Q: The target is the E3 ubiquitin-protein ligase TRIM39 from Clupeocephala, possibly just one domain of it, and the binder is a 63-residue minibinder.

Target sequence: MTLNPVTAYPFLILSEDRKQVKRGEKLQFYRNSPQRYDVWSCVVAKEGFSTGRHYWEVSVGESKDWKLGVVSESAQRKGLFDMSPSNGYYALWWSGSQLRALTTPPLTKVKNPPKLRQVGVFLDVDEGQVSFYNVKSGSEIYSFTGSSEFTERMFPLLGTGDKEVPLVLMTTQQHLT

Starting design: QDREEEIAALQEAMEKIEEAFDILEEALILSSGNPRKKKFYKRIASKLVKIFDKLYKKLEKLQ

Co-folded model of the target and the binder:
Amino acid sequence: MTLNPVTAYPFLILSEDRKQVKRGEKLQFYRNSPQRYDVWSCVVAKEGFSTGRHYWEVSVGESKDWKLGVVSESAQRKGLFDMSPSNGYYALWWSGSQLRALTTPPLTKVKNPPKLRQVGVFLDVDEGQVSFYNVKSGSEIYSFTGSSEFTERMFPLLGTGDKEVPLVLMTTQQHLT
Amino acid sequence: QDREEEIAALQEAMEKIEEAFDILEEALILSSGNPRKKKFYKRIASKLVKIFDKLYKKLEKLQ
């Protein structure tokens, strides 16, 4: 799994292997593209999932501002919009030392797990489920459930406002059995 | 050189707009449940995007 530079907000810095992202001071690879975020400081992975169950891990380190989750293929990326399930977004937001789920209806506070360093993201396309785990403890942080099957390809989403601490897509060995 | 100074000024202007986007994103998220506030922040962001695009095109021509 790698990040897609074509989708990246212009001030994001992607690593050469496309597994890390942080906020930069200057424009990086700004080209006008219908797929590129222009307001939200986000990027999506190249891999999209149309069926089945998928799991990946993201190192957040001590980042002060991040968003993690999934987004539907047709979801709006341009402008300022409600980043919520009603618009195809299923994400957690860490900011101001508080963890929130970006829900419809508005914002759900999530009990802040201590020393969160790595987040596991679970996607079940067939059940319309997106769940989040503290990797170290194995505990569930939050789960978007109660939806029917996702009918579009779903893409991993990473967002960051932190100029010092990158988000890192971890290399995981997955067994789909 | 005047060209280099103009490039730096355009980049700074775009960086200030980027900072404004950060503020508006947080304001939108935290205004959940208030449609009037959301509409206001979305409208301001739309205007800033248009300005950003004009600055970007100007910068692109100077390079």

How does the design sit?

A: All structures here, and all effects of sequence changes, are inferred by computation and not measured. The binder lays two helices across a surface made mostly of loops. On helix 1, E18 pairs with target R23, F21 rests on target V39, and E25, L28 and I29 reach a hydrophobic patch formed by the target's W40, L80, F81, W93, L102 and L107. On helix 2, K38 and K42 form salt bridges with target D82, while F52 and Y56 lie against the target's F11, L27 and Y30.

Q: Is the Q63M mutant predicted to bind the target worse?

A: No, about equally. The binder's last residue has no steady contact as glutamine. Methionine touches target F29, as binder Y56 and L59 now do, but Y56 lets go of target Y30. That looks like an even trade, and the starting sequence remains the working design.

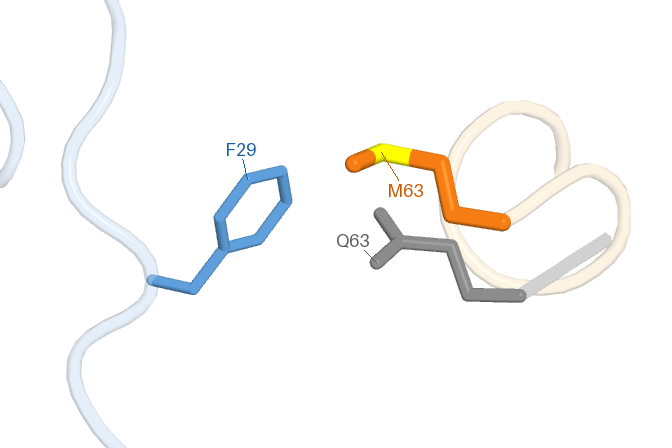
Q63M beside target F29, with the old side chain in gray, the new one in orange and target residues in blue. Here and below, any dashes link polar atoms that lie close in one sampled model; the text follows the consensus of the predictions, so the two can differ.

Q: Would L28V tighten or loosen the modelled grip?

A: Loosen it, so leucine stays. From helix 1, leucine touches both L80 and F81 of the target. The shorter valine keeps L80 and meets target W40 but loses F81. Lost reach may be the cause, along with valine's poorer fit in a helix.

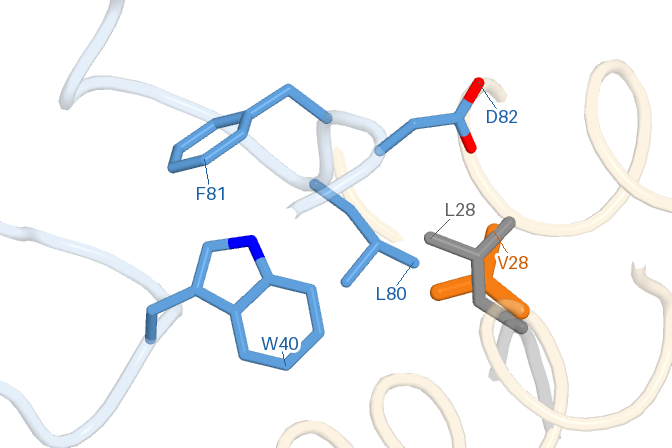
L28V with target W40, L80, F81 and D82.

Q: Is E15S/K38Q expected to be worse at binding than the working design?

A: No, it is equivalent, and neither replacement is kept. Binder position 15 only grazes the target near F11, as glutamate or serine. On helix 2, glutamine gives up the salt bridge from K38 to target D82. That bridge seems dispensable, perhaps because binder K42 also pairs with D82.

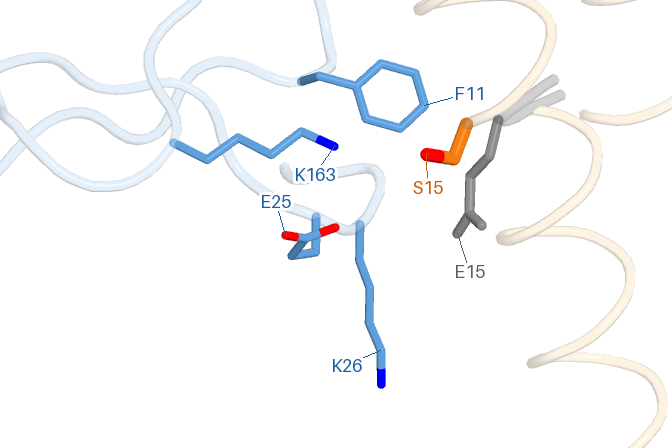
E15S with target F11, E25, K26 and K163.

Q: Would you keep L30E or drop it?

A: Keep it; predicted binding improves, and this becomes the working design. Leucine, late in helix 1, leans on target W93. Glutamate exchanges that contact for a salt bridge with target R100. With a charged neighbor so close, the spot probably suits a polar side chain better than a greasy one.

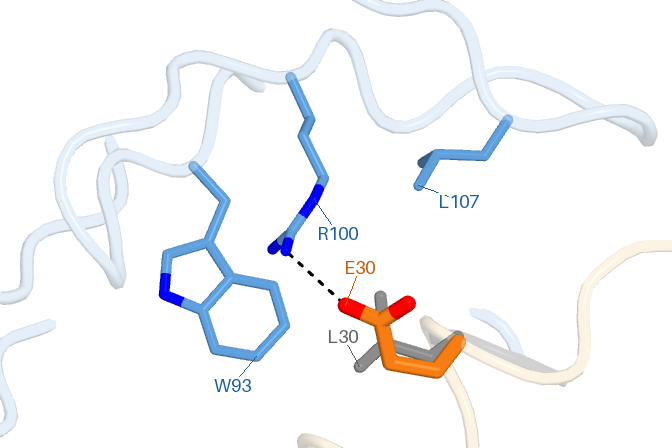
L30E with target W93, R100 and L107.

Q: Is F52L going to bind worse in the predictions?

A: No, about the same, so phenylalanine stays. Its ring on helix 2 touches target F11 and L27, whereas leucine reaches only F11. Elsewhere, binder F21 gains target Y9 and binder K42 loses its bridge to target D82. An aromatic ring does not appear essential at 52.

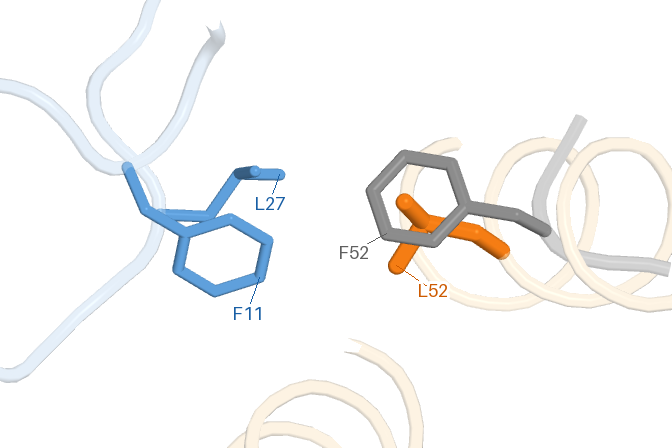
F52L with target F11 and L27.

Q: What should E18D do to the grip, tighten or loosen it?

A: It is predicted to tighten it, and D18 joins the working design. Glutamate on helix 1 already lies against target Y9 and F11 and pairs with target R23. Aspartate, one carbon shorter, keeps those partners and adds a hydrogen bond to Y9, while binder F21 also settles against Y9. The shorter arm seems to place its polar tip better.

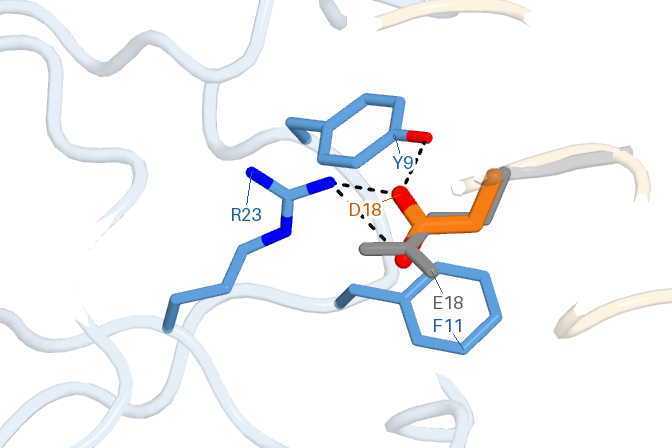
E18D with target Y9, F11 and R23.

Q: Does E25F come out as a worse binder than the working design?

A: Yes, it is predicted to be worse and is discarded. Binder E25, in the middle of helix 1, sits against target W40 and L80. Phenylalanine keeps W40 but leaves L80 for target K67 and W93, and binder D22 loses its bridge to target R23. The ring may be too bulky for this spot, even among hydrophobic neighbors.

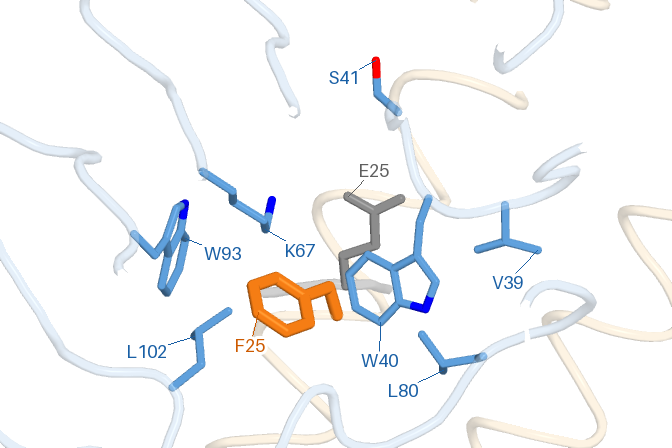
E25F with target V39, W40, S41, K67, L80, W93 and L102.

Q: And F21R, keep or drop?

A: Drop it; computed binding suffers. Phenylalanine on helix 1 rests against target Y9 and V39. Arginine keeps both and adds hydrogen bonds to Y9 and the V39 backbone, but brings a positive charge close to target R23. Repulsion and the loss of a nonpolar ring plausibly outweigh the new bonds.

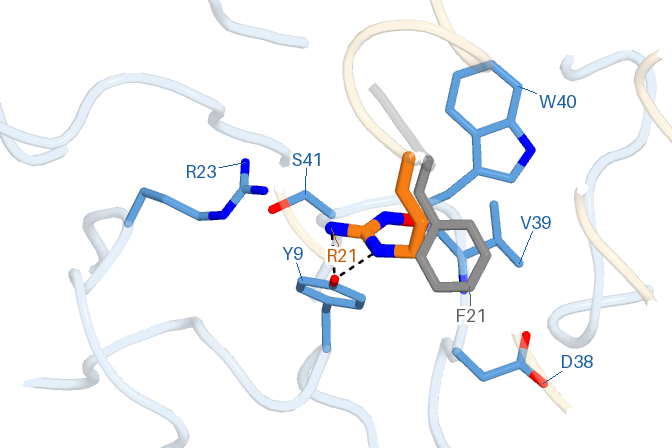
F21R with target Y9, R23, D38, V39, W40 and S41.

Q: Is the L28F mutant expected to bind worse?

A: No, about equally, and leucine is retained. Phenylalanine touches target L80 and F81, as leucine does, and extends to target D82, which loses its bridge to binder K42. Taken with the valine result, this suggests that position 28 needs enough length to reach F81 and gains nothing from further bulk.

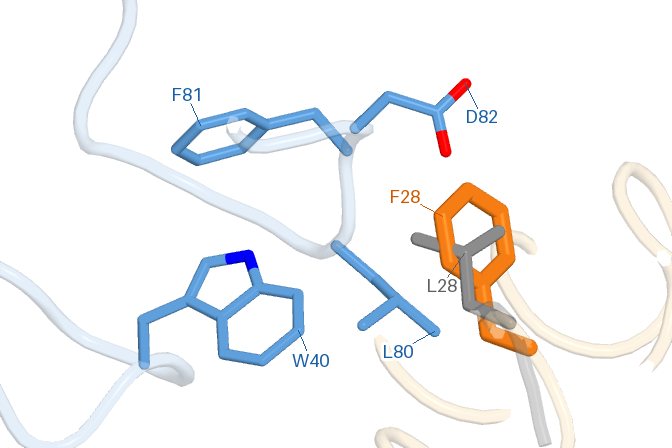
L28F with target W40, L80, F81 and D82.

Q: Would D18N/Y56K tighten or loosen the predicted grip?

A: Neither, likely, so the working design is unchanged. Asparagine at 18 keeps the hydrogen bond to target Y9 and replaces the salt bridge to target R23 with hydrogen bonds. On helix 2, lysine at 56 holds target L27 and the Y30 backbone much as tyrosine does, loses target F29 and bonds to target N32. Short and polar may matter more than charge at 18, though the two replacements could be offsetting each other.

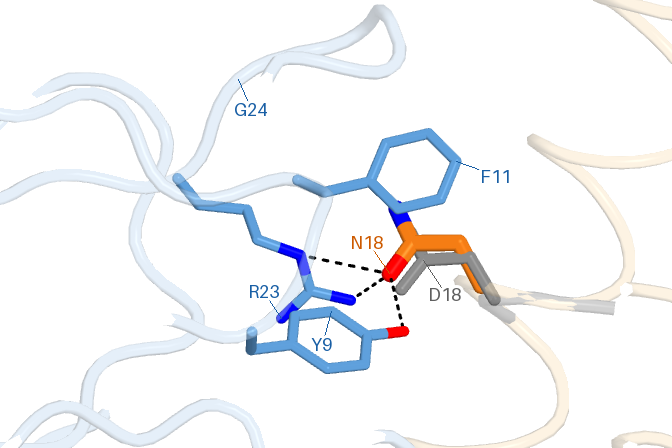
D18N with target Y9, F11, R23 and G24.

Q: Is S32D modelled as a worse binder than the working design?

A: No, it is equivalent, and serine stays. From the loop between the binder's helices, serine only brushes target P105, P106 and L107. Aspartate sits against the prolines and hydrogen-bonds to the L107 backbone, while binder E25 slips off target L80. The added contacts bring no net benefit.

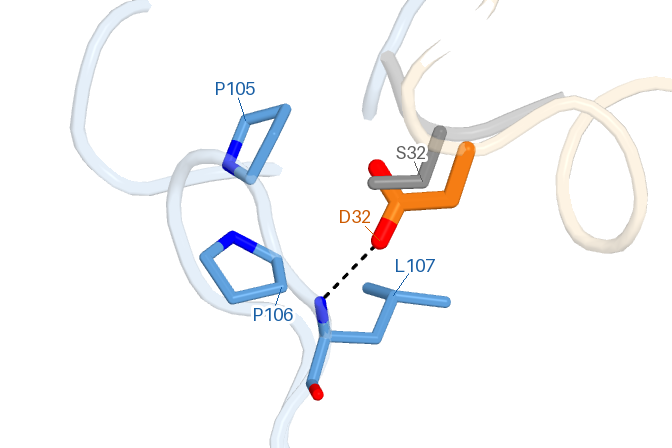
S32D with target P105, P106 and L107.

Q: Would you keep or drop E25T/E26K?

A: Keep it; binding is predicted to improve, and both replacements enter the working design. Threonine at binder position 25 retains target W40 and L80 and adds target V39. Next door, glutamate at 26 scarcely meets target W93, whereas lysine lies along it and forms a salt bridge with target D65. Binder D22 loses target R23 and ends up near the like-charged D65, yet the pair still wins. This mutant alone cannot divide the credit.

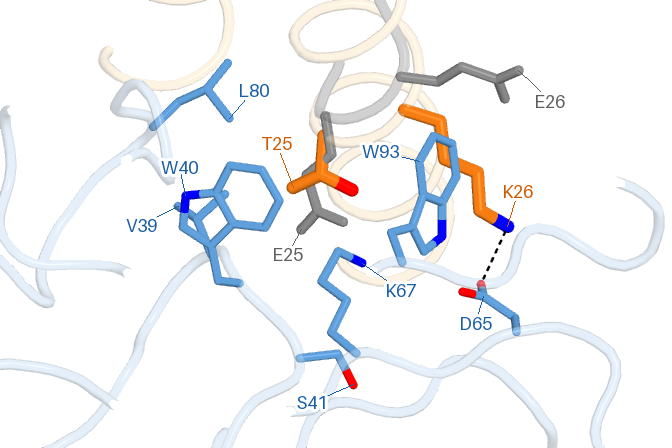
E25T/E26K with target V39, W40, S41, D65, K67, L80 and W93.

Q: Is D18E/T25E going to bind worse, by prediction?

A: Yes, far worse, and it is dropped. Glutamate at 18 still pairs with target R23 but loses the hydrogen bonds to Y9 and from the backbone to R23, and binder F21 leaves target Y9. Glutamate at 25 loses target V39. Both longer side chains probably fit less snugly, and a restored bridge from binder D22 to R23 does not compensate.

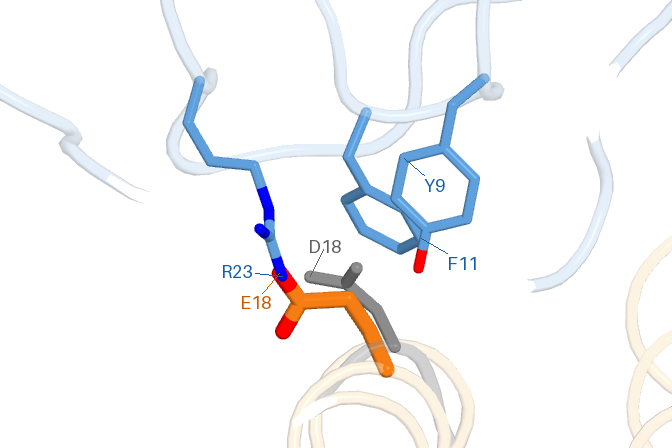
D18E with target Y9, F11 and R23.

Q: Does S32A tighten or loosen the computed grip?

A: Neither, likely, so it is not adopted. Like serine, alanine only skims target P106 and L107. With serine, aspartate and alanine all faring alike, this binder loop position seems to contribute little.

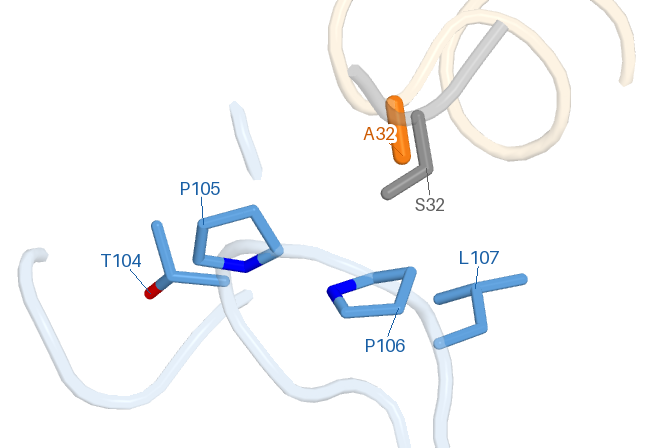
S32A with target T104, P105, P106 and L107.

Q: Is E30N predicted to be worse at binding than the working design?

A: No, it is equivalent, and glutamate stays. Asparagine gives up the salt bridge to target R100 and hardly contacts R100 or W93. The earlier gain from L30E may therefore owe more to swapping leucine for something polar than to the bridge itself.

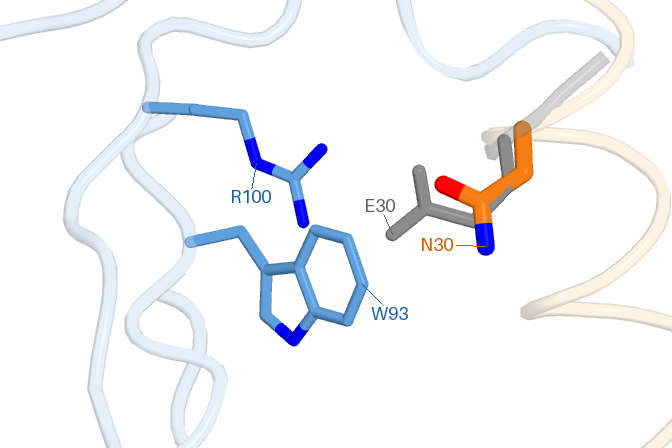
E30N with target W93 and R100.

Q: What about T25E by itself, keep or drop?

A: Drop it; predicted binding suffers. Threonine nestles among target V39, W40 and L80. Glutamate keeps only W40 of these and hydrogen-bonds to the target S41 backbone, while binder I29 loses target L102. Binder K26 is present in both designs, so threonine matters in its own right. Since phenylalanine also fares poorly here, a compact, uncharged side chain seems to fit best.

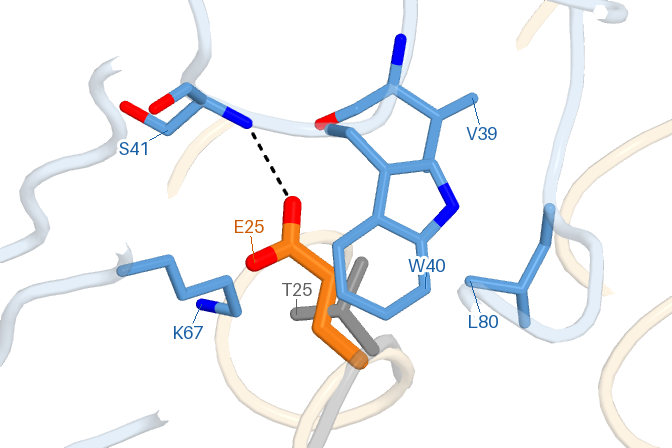
T25E with target V39, W40, S41, K67 and L80.

Q: Is the K42R mutant expected to bind worse?

A: No, about equally, so lysine remains. Arginine on helix 2 preserves the salt bridge to target D82 and the contact with target L80, losing only F81. Either long, positive side chain appears to serve.

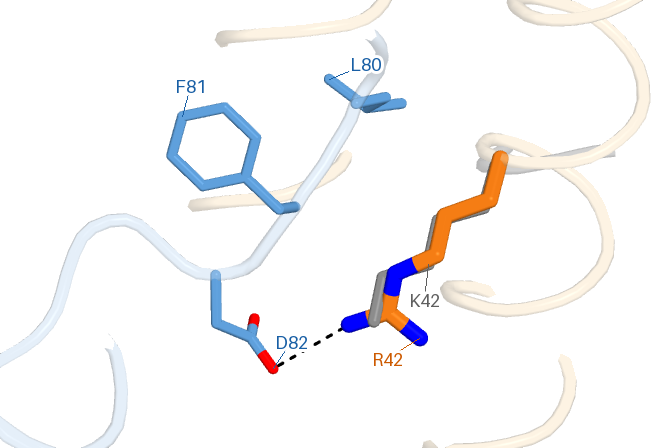
K42R with target L80, F81 and D82.

Q: Would K38R tighten or loosen the grip in the model?

A: Neither, likely, and it is not carried forward. Arginine pairs with target D82 as lysine does, though it lies less closely against it. Glutamine is also tolerated here, alongside E15S, so binder position 38 looks permissive.

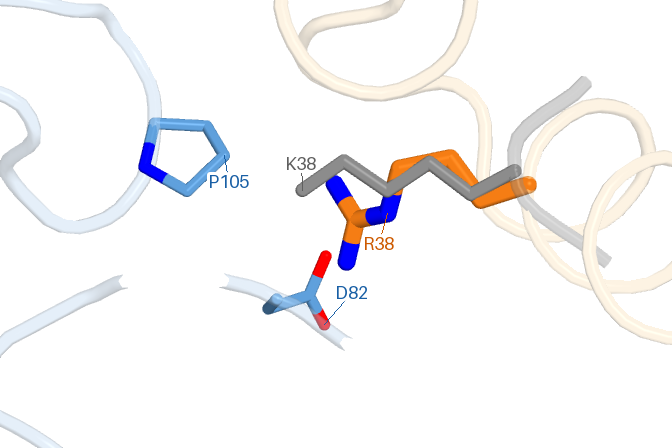
K38R with target D82 and P105.

Q: Is L24P a worse predicted binder than the working design?

A: Yes, far worse, so leucine stays. Both residues make only glancing contact with target L80, so direct contacts do not explain it. Proline lacks the backbone NH that a helix needs and probably distorts helix 1. In keeping with that, binder T25 loses target V39 and binder K26 loses its bridge to target D65.

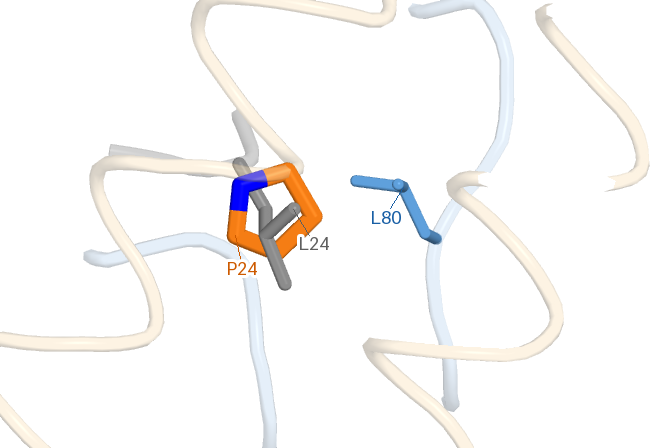
L24P with target L80.

Q: Which design is best overall?

A: The one carrying E18D/E25T/E26K/L30E, all on helix 1. Its predicted binding is far better than that of the starting design, and its interface is modelled with confidence.

Final design: QDREEEIAALQEAMEKIDEAFDILTKALIESSGNPRKKKFYKRIASKLVKIFDKLYKKLEKLQ

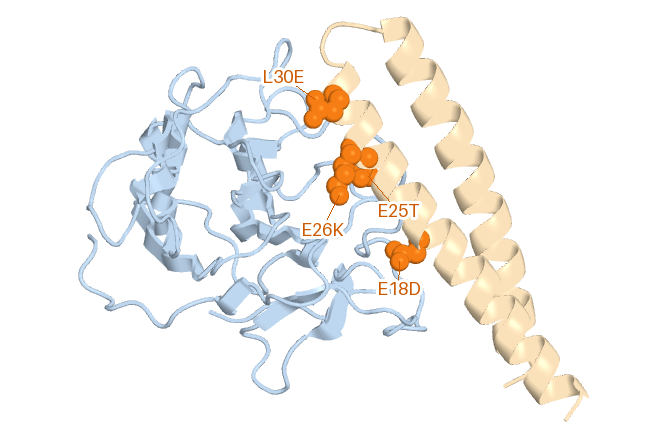
The whole final complex, with the target in pale blue, the binder in pale orange and the side chains that differ from the start as orange spheres.

Q: What does this target want from a binder?

A: The predictions favor an unbroken helix 1 with closely fitted side chains. Binder position 18 does best with a short polar residue such as aspartate, bonding to target Y9 and R23. Position 21 prefers phenylalanine to arginine against target Y9 and V39. Position 25 wants compact threonine among target V39, W40 and L80, and position 28 wants leucine or phenylalanine to reach target F81. Position 30 favors a polar residue near target R100. Binder K26 pairs with target D65 and binder I29 fills the patch around target W40 and W93, though neither is tested alone.

Helix 2 and the connecting loop look more forgiving, with lysine or arginine equally at home beside target D82. The predictions argue against proline within helix 1, a positive charge at 21, glutamate at 18, glutamate or a bulky ring at 25, and valine at 28 or leucine at 30.